# Nanobody variants against a HicA family toxin

An arginine projects from a loop of the target, a HicA family toxin of a type II toxin-antitoxin system, and meets CDR2 of the starting nanobody. Nearby, CDR3 lies against the toxin's C-terminal helix. All structures and binding changes described here are computed predictions, not measurements.

Target sequence: MTRLPFLSGKEIIKALEQIGYRKARQRGSHIRLQCPSRKSVTVPDYKMVGRGLLRKILRDAELTPDEFTKLL

Starting nanobody: QVQLVESGGGMVQPGGSLRLSCAASGFTFSDAIMSWVRRAPGKGPEWVSTIYRGKGSTNYADSVKGRFTISRDNAKNTLYLQMNSLKPEDTALYYCAALSSSLDEIHWGQGTQVTVSS

In silico complex, binder last:
């Protein structure tokens, strides 16, 4: 099982943009990313995003931790 | 050794079509998320399209949606990009990229040049 690092919201967004996610809107500190034919994900613009929330984001994006870490 | 080799680029008039191929070897192709990325002269990389593992879903940049179609043939380890209604703005070097749990990094091909000009 790949250990996920602690990441900022900005780092997570930059990684997801490499596979087609795009910022759609922001409400306060939360940024919604959309990707055609995939579930939208919401990433908080925090300096450190909890690994539990990151795992949920990756499940919705249909990315494994191993695949995601290659995008960093 | 992982290899990605793009082909099918060339010169075409506006409104024309091209089909790009990316031949993959050295990894389990069907497990990979595959993407096309292009680099126009003097510009940074621009994501074009992604197809997920297996018979996975596809997505496209707004600039190409409705004109380009990504597909894969897992039996032939080949990724395709059918490009229709080509515009001068599509002129770029087109790369395929592979992302997989079984790879240690994203792997890129050498690119194939597409030039759309009158």
């Amino acid at each position: 099982m790949t250990r996920l690092p602690f990441l900022s919201g900005k780092e997570i967004i930059k990684a997801l943009e490499q596979i087609g996610y795009r910022k759609a809107r922001q409400r306060g500190s939360h940024i919604r990313l959309q990707c055609p034919s995939r579930k939208s994900v919401t990433v908080p613009d925090y300096k450190m995003v909890g690994r539990g929330l990151l795992r949920k984001i990756l499940r919705d994006a249909e990315l494994t931790p191993d695949e995601f870490t290659k995008l960093l | 050794q992982v290899q990605l080799v793009e082909s099918g680029g060339g010169m075409v008039q506006p409104g024309g079509s091209l089909r790009l191929s990316c031949a993959a070897s050295g990894f389990t192709f069907s497990d990979a998320i595959m993407s096309w990325v292009r680099r126009a002269p003097g510009k940074g990389p621009e994501w074009v399209s992604t197809i997920y593992r297996g018979k996975g879903s596809t997505n496209y940049a707004d600039s190409v949606k409705g004109r380009f179609t990504i597909s894969r043939d897992n039996a032939k380890n080949t990724l395709y990009l059918q490009m229709n209604s080509l515009k001068p703005e599509d002129t770029a070097l087109y790369y395929c990229a592979a992302l997989s749990s079984s790879l240690d990094e994203i792997h890129w091909g050498q690119g194939t040049q597409v030039t759309v000009s009158s």

Residues are numbered sequentially along each chain, and every mutation is in the nanobody. Each design is compared with the parent, the best design up to that point.

## 1. Thr58Ser + Ser101Arg

Thr58Ser + Ser101Arg is expected to hurt binding greatly. In the parent, the backbone of Thr58 (CDR2) hydrogen-bonds to target Ser37, while Ser101 (CDR3) bonds to target Thr64 and rests against Asp66. The variant cannot be placed reliably. Arginine may be too bulky here, but neither mutation is tested alone.

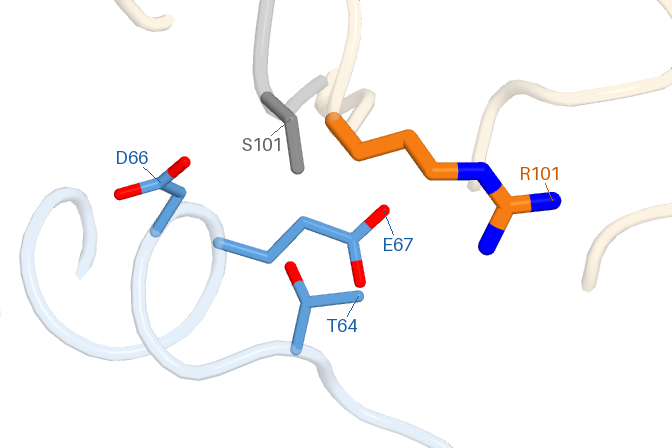
Ser101Arg beside target Thr64, Asp66 and Glu67, with the old side chain gray, the new one orange and target residues blue. The close-ups each come from a single predicted structure, whose polar contacts are dashed; a bond that most other predictions lack is treated as absent in the text.

## 2. Asp104Trp

Asp104Trp in CDR3 is expected to hurt. The aspartate only grazes target Lys70, and the tryptophan variant has no dependable pose, so the contacts do not explain the loss.

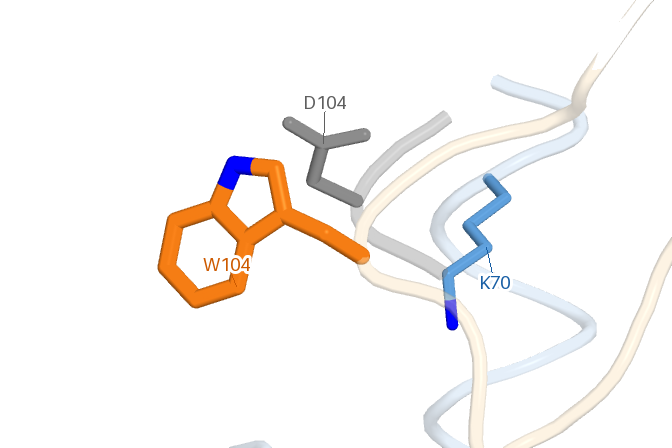
Asp104Trp near target Lys70.

## 3. Asn59Ile

Asn59Ile is also expected to hurt. This CDR2 asparagine lies against target loop residues Cys35 and Pro36. The new arrangement is uncertain, but a branched, nonpolar side chain may suit the loop's polar backbone less well.

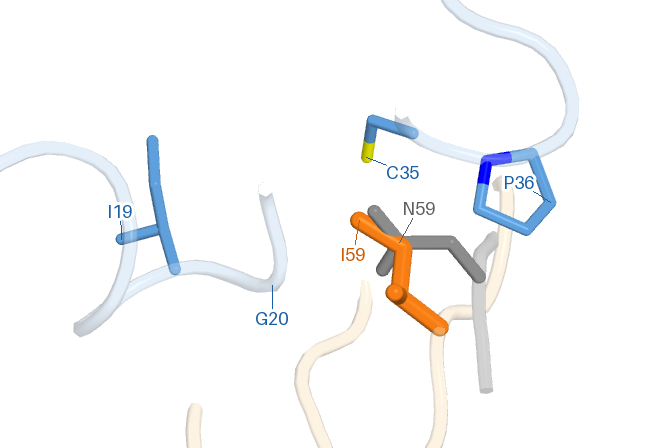
Asn59Ile with target Ile19, Gly20, Cys35 and Pro36.

## 4. Ser101Asn

Ser101Asn is predicted to hurt severely. Serine's hydroxyl bonds to target Thr64, whereas asparagine yields no trustworthy pose. Since asparagine can also form hydrogen bonds, its greater size is a plausible cause.

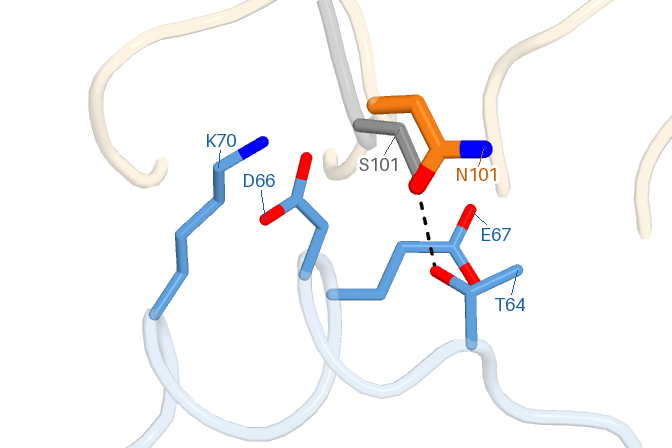
Ser101Asn with target Thr64, Asp66, Glu67 and Lys70.

## 5. Ser57Trp

In CDR2, Ser57Trp is expected to hurt. The serine hydrogen-bonds to Arg38, the target's loop arginine. The variant's placement is unresolved, but tryptophan has no side-chain oxygen to accept that bond.

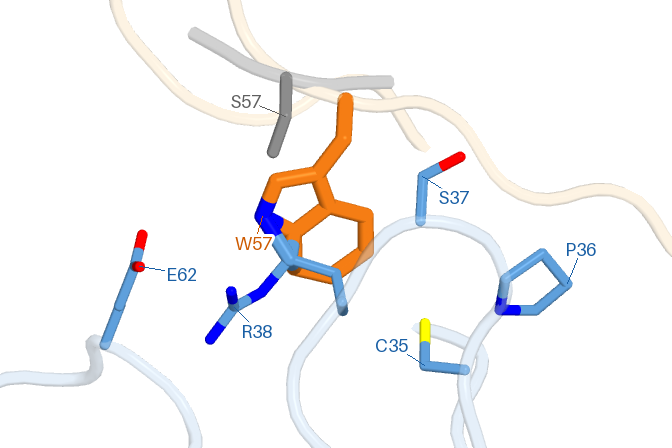
Ser57Trp with target Cys35, Pro36, Ser37, Arg38 and Glu62.

## 6. Leu99Met

Leu99Met is expected to hurt substantially. Leu99 in CDR3 nestles against Glu67, Lys70 and Leu71 of the target helix. Methionine keeps the hydrophobic character yet gives no reliable complex, suggesting that leucine's branched shape matters.

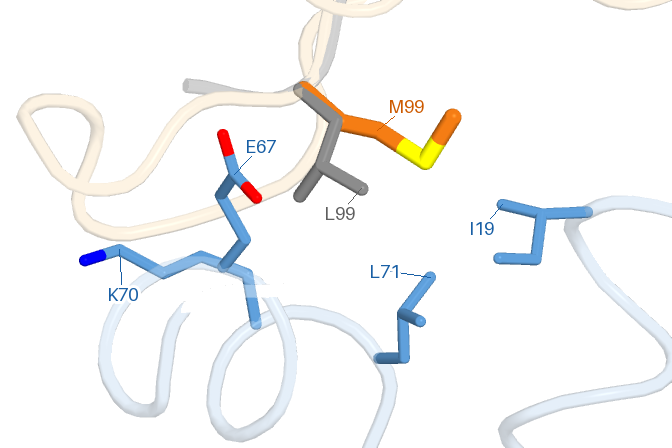
Leu99Met, laid onto the parent's pose, with target Ile19, Glu67, Lys70 and Leu71.

## 7. Ile33Asn

The CDR1 mutation Ile33Asn is expected to hurt greatly. Isoleucine makes only light contact with target Leu63 and Glu67, too little to explain why the variant lacks a clear pose. It may support the neighbouring binding loops.

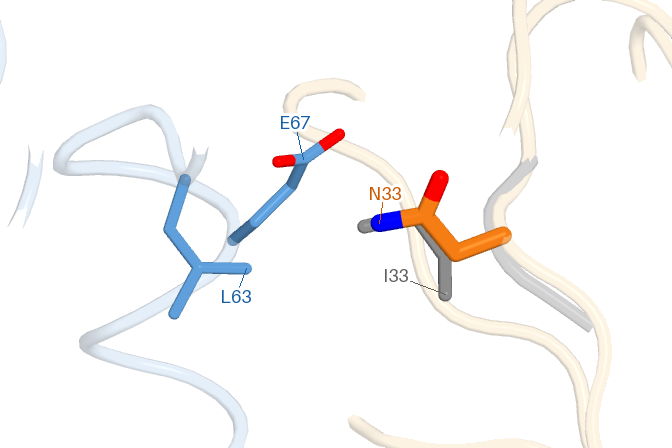
Ile33Asn, superimposed on the parent's pose, with target Leu63 and Glu67.

## 8. Leu99Glu + Glu105Leu

Together, Leu99Glu + Glu105Leu are expected to hurt severely. No credible pose emerges. Glutamate at 99 would replace hydrophobic packing with a negative charge near target Glu67, while Glu105 in CDR3 merely brushes target Lys70. The first mutation is the likelier cause, though the pair does not separate them.

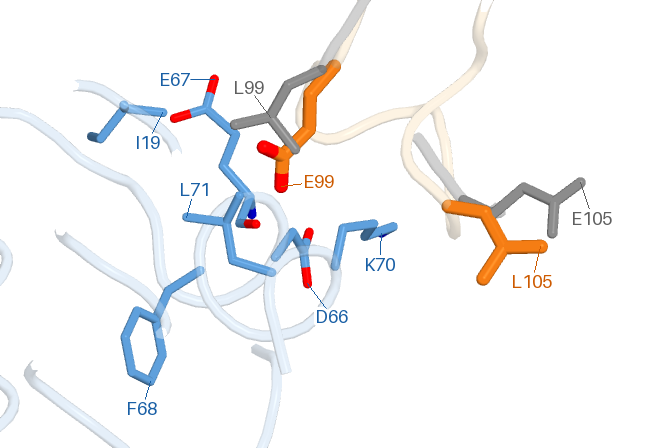
Leu99Glu + Glu105Leu, laid onto the parent's pose, with target Ile19, Glu67, Lys70 and Leu71.

## 9. Tyr52Trp + Ile106Leu

Tyr52Trp + Ile106Leu is expected to help, and this design becomes the parent. Tyr52 in CDR2 lies against target Arg38 and Glu62, hydrogen-bonding to Arg38 and the Ala61 backbone. Tryptophan trades those bonds for packing against target Ile19, Tyr21, Arg38 and Leu63, a largely hydrophobic surface that plausibly suits its broader ring.

In CDR3, Ile106 rests on target Lys70 and Leu71, whereas leucine only skims these and Gln18. Binder Asn59 also gains packing and a hydrogen bond to the backbone of target Gly20. Neither mutation can be credited alone.

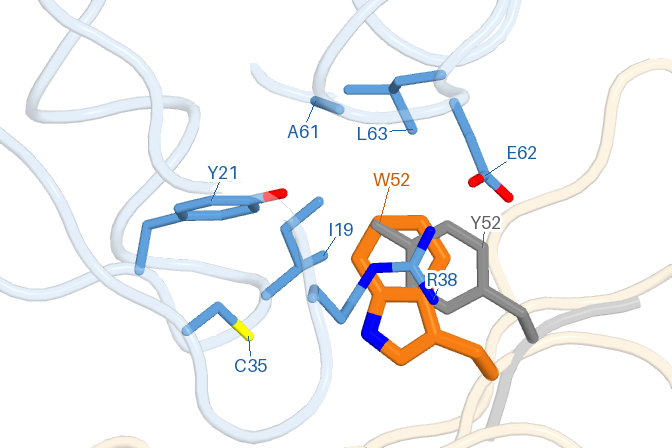
Tyr52Trp with target Ile19, Tyr21, Arg38, Ala61, Glu62 and Leu63.

## 10. Glu105Lys

Glu105Lys is expected to help and is carried forward. Both side chains make only marginal contact with target Lys70. Elsewhere, binder Thr50 gains a hydrogen bond to the backbone of target Ile19, while Asn59 loses its contacts with target Gly20 and Ser101 its bond to target Thr64. The interface seems to shift, but no direct contact explains the benefit.

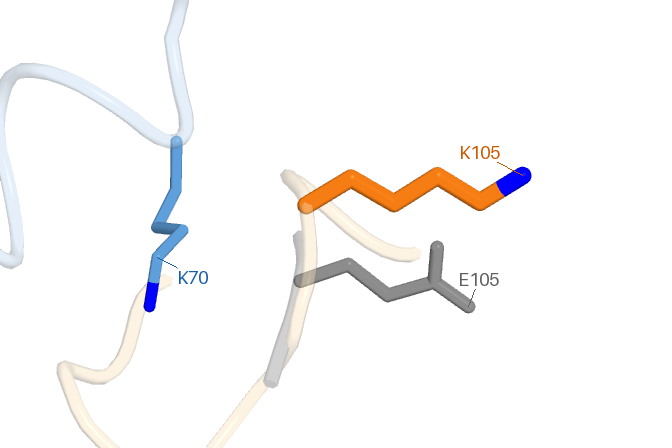
Glu105Lys near target Lys70.

## 11. Ser100Tyr

Ser100Tyr in CDR3 is expected to hurt. Serine lightly touches target Glu67 and Lys70, and tyrosine reaches only Lys70, just as faintly. The ring apparently adds bulk without useful packing.

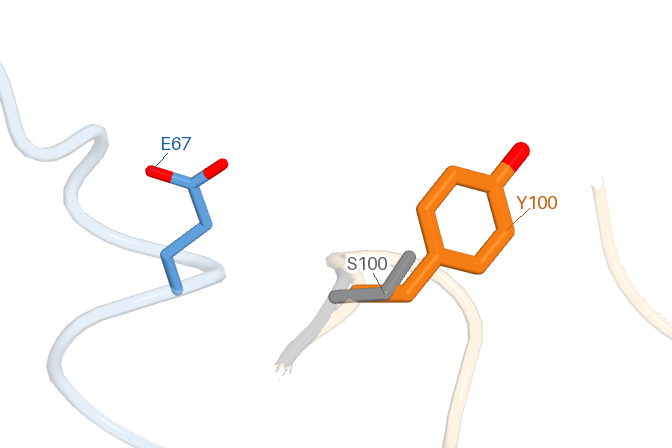
Ser100Tyr near target Glu67.

## 12. Leu106Tyr

Leu106Tyr is predicted to help, giving a new parent. In the design carrying Lys105, Leu106 lies against target Leu71 and shares a backbone-to-backbone hydrogen bond with target Lys70. Tyrosine keeps the packing without that bond. Its ring may cover the helix end better, although no added contact confirms this.

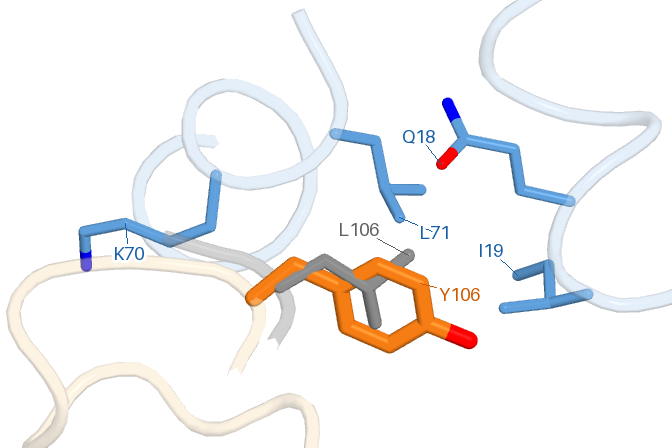
Leu106Tyr with target Gln18, Ile19, Lys70 and Leu71.

## 13. Ile33Pro

Ile33Pro is expected to hurt greatly. The isoleucine still only grazes target Leu63 and Glu67, and the variant cannot be positioned with confidence. Similar losses with proline and asparagine suggest a structural role within the nanobody.

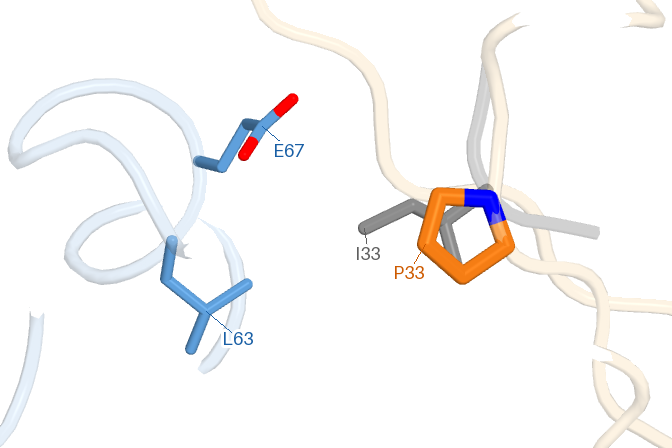
Ile33Pro with target Leu63 and Glu67.

## 14. Ser100Asp

Ser100Asp is expected to hurt by a wide margin. Where neutral serine brushes target Glu67 and Lys70, aspartate brings a negative charge close to Glu67. Repulsion could explain why it fares worse than tyrosine.

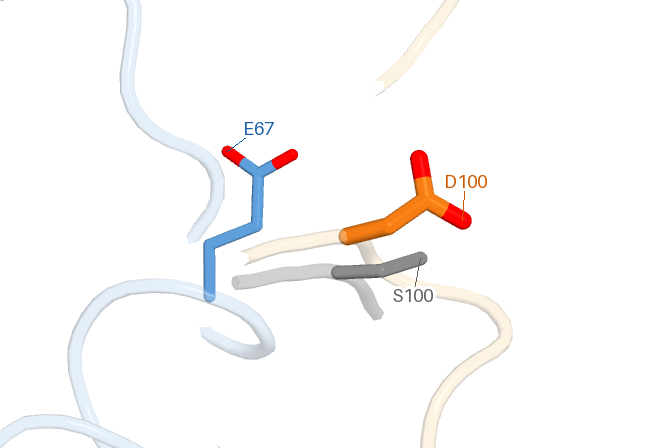
Ser100Asp near target Glu67.

## 15. Tyr106Ile

Tyr106Ile, which restores the starting residue, is expected to hurt. Packing moves from target Leu71 to Lys70, and binder Thr50 loses its bond to target Ile19. Binder Ser101 regains its bond to target Thr64 but leaves Asp66. With both leucine and isoleucine ranking below it, tyrosine seems the better shape here.

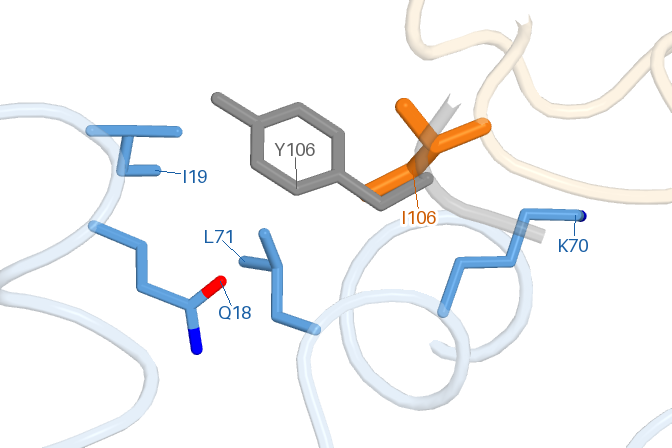
Tyr106Ile with target Gln18, Ile19, Lys70 and Leu71.

## 16. Ser35Phe

In CDR1, Ser35Phe is expected to hurt. Serine scarcely reaches target Gln18 and Ile19, while phenylalanine presses against Ile19. Binder Ser101 recovers its bond to target Thr64, but Asn59 loses contact with target Pro36. The ring may gain its contact by displacing other parts of the interface.

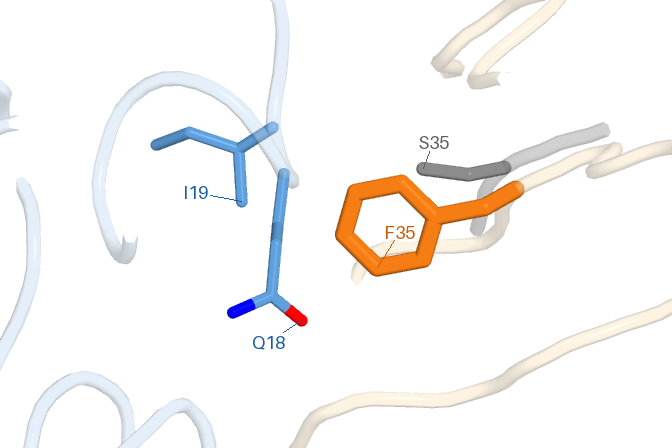
Ser35Phe with target Gln18 and Ile19.

## 17. Trp52Ala + Tyr106Phe

Trp52Ala + Tyr106Phe is expected to hurt severely. The binding mode becomes uncertain. Alanine is too small to span target Ile19, Arg38 and Leu63 as tryptophan does, whereas phenylalanine retains a ring that could meet target Leu71. Losing tryptophan probably matters more, but its effect is not isolated.

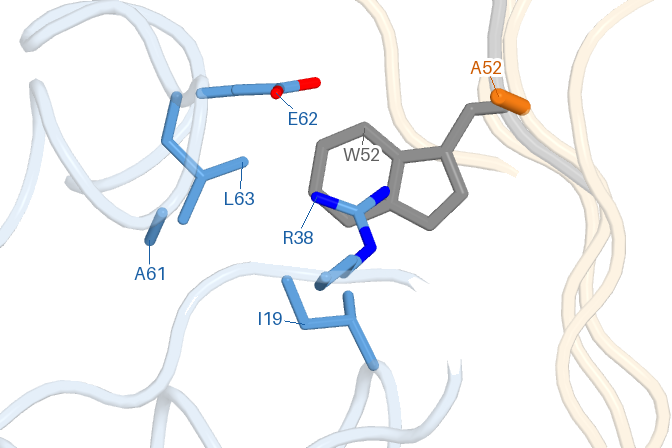
Trp52Ala with target Ile19, Arg38, Ala61, Glu62 and Leu63.

## 18. Trp52Gln + Leu99Trp

Trp52Gln + Leu99Trp is likewise expected to hurt greatly, and gives no convincing pose. Glutamine removes the aromatic surface facing target Ile19 and Leu63, while tryptophan at 99 may crowd target Glu67, Lys70 and Leu71. Either or both could be responsible.

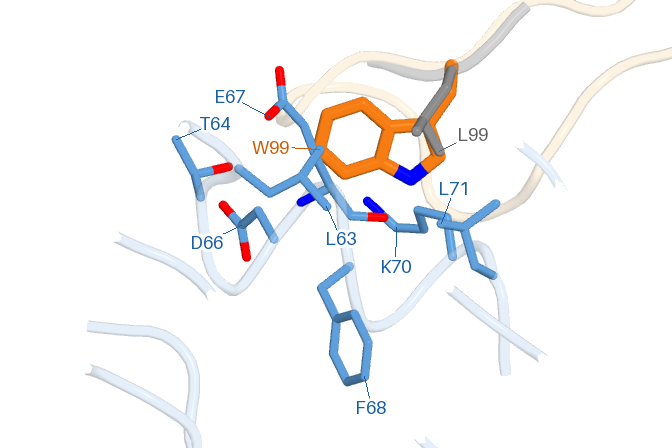
Leu99Trp, laid onto the parent's pose, with target Leu63, Glu67, Lys70 and Leu71.

## 19. Ser57Trp

On the current parent, Ser57Trp is expected to hurt greatly, more than in design 5. Tryptophan lies against target Ser37 and Arg38, but serine's hydrogen bond to Arg38 is gone. Both results suggest that bulk is a poor substitute for that bond.

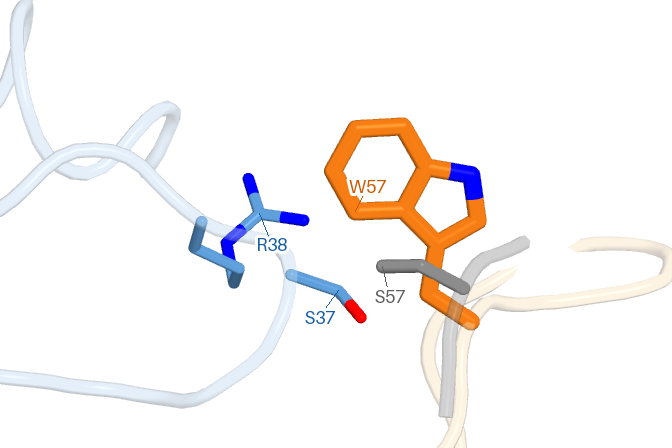
Ser57Trp with target Ser37 and Arg38.

## What the target asks of a binder

The best design is design 12, which carries Tyr52Trp + Glu105Lys + Ile106Tyr relative to the start. Its predicted binding is far better than the starting nanobody's, and its interface is modelled with moderate confidence.

Final nanobody: QVQLVESGGGMVQPGGSLRLSCAASGFTFSDAIMSWVRRAPGKGPEWVSTIWRGKGSTNYADSVKGRFTISRDNAKNTLYLQMNSLKPEDTALYYCAALSSSLDKYHWGQGTQVTVSS

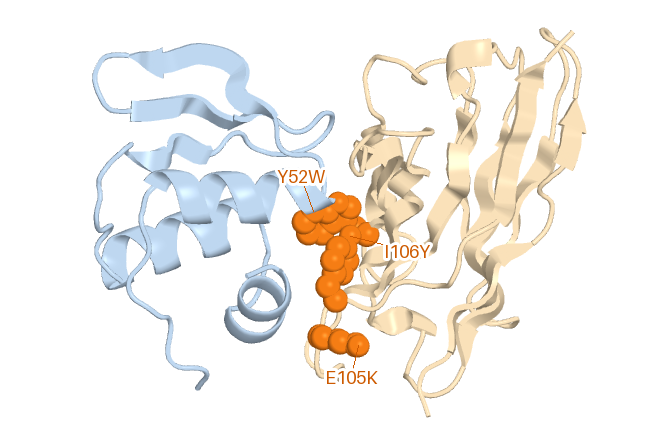
The final complex, with the target pale blue, the binder pale orange and side chains that differ from the start as orange spheres.

The predictions favor a binder that packs against two neighbouring surfaces. One takes a broad aromatic residue at 52, with tryptophan covering target Ile19, Arg38 and Leu63, alongside framework Trp47 on target Ile19 and Gly20. The other, the C-terminal helix, takes leucine at 99 and tyrosine at 106, both meeting target Leu71.

Polar contacts surround this packing. Binder Ser57 hydrogen-bonds to target Arg38, Thr50 to the backbone of target Ile19, and the Leu103 backbone to target Lys70. Binder Arg53 bonds to the backbone of target Glu62 and forms a salt bridge with target Glu67, while binder Asp62 pairs with target Arg22.

The predictions also favor isoleucine at 33, asparagine at 59, serine at 101, aspartate at 104, and lysine over glutamate at 105. They disfavor bulky rings at 35, 57, 100 and 104, negative charge near target Glu67, and even the conservative replacement of Leu99 by methionine.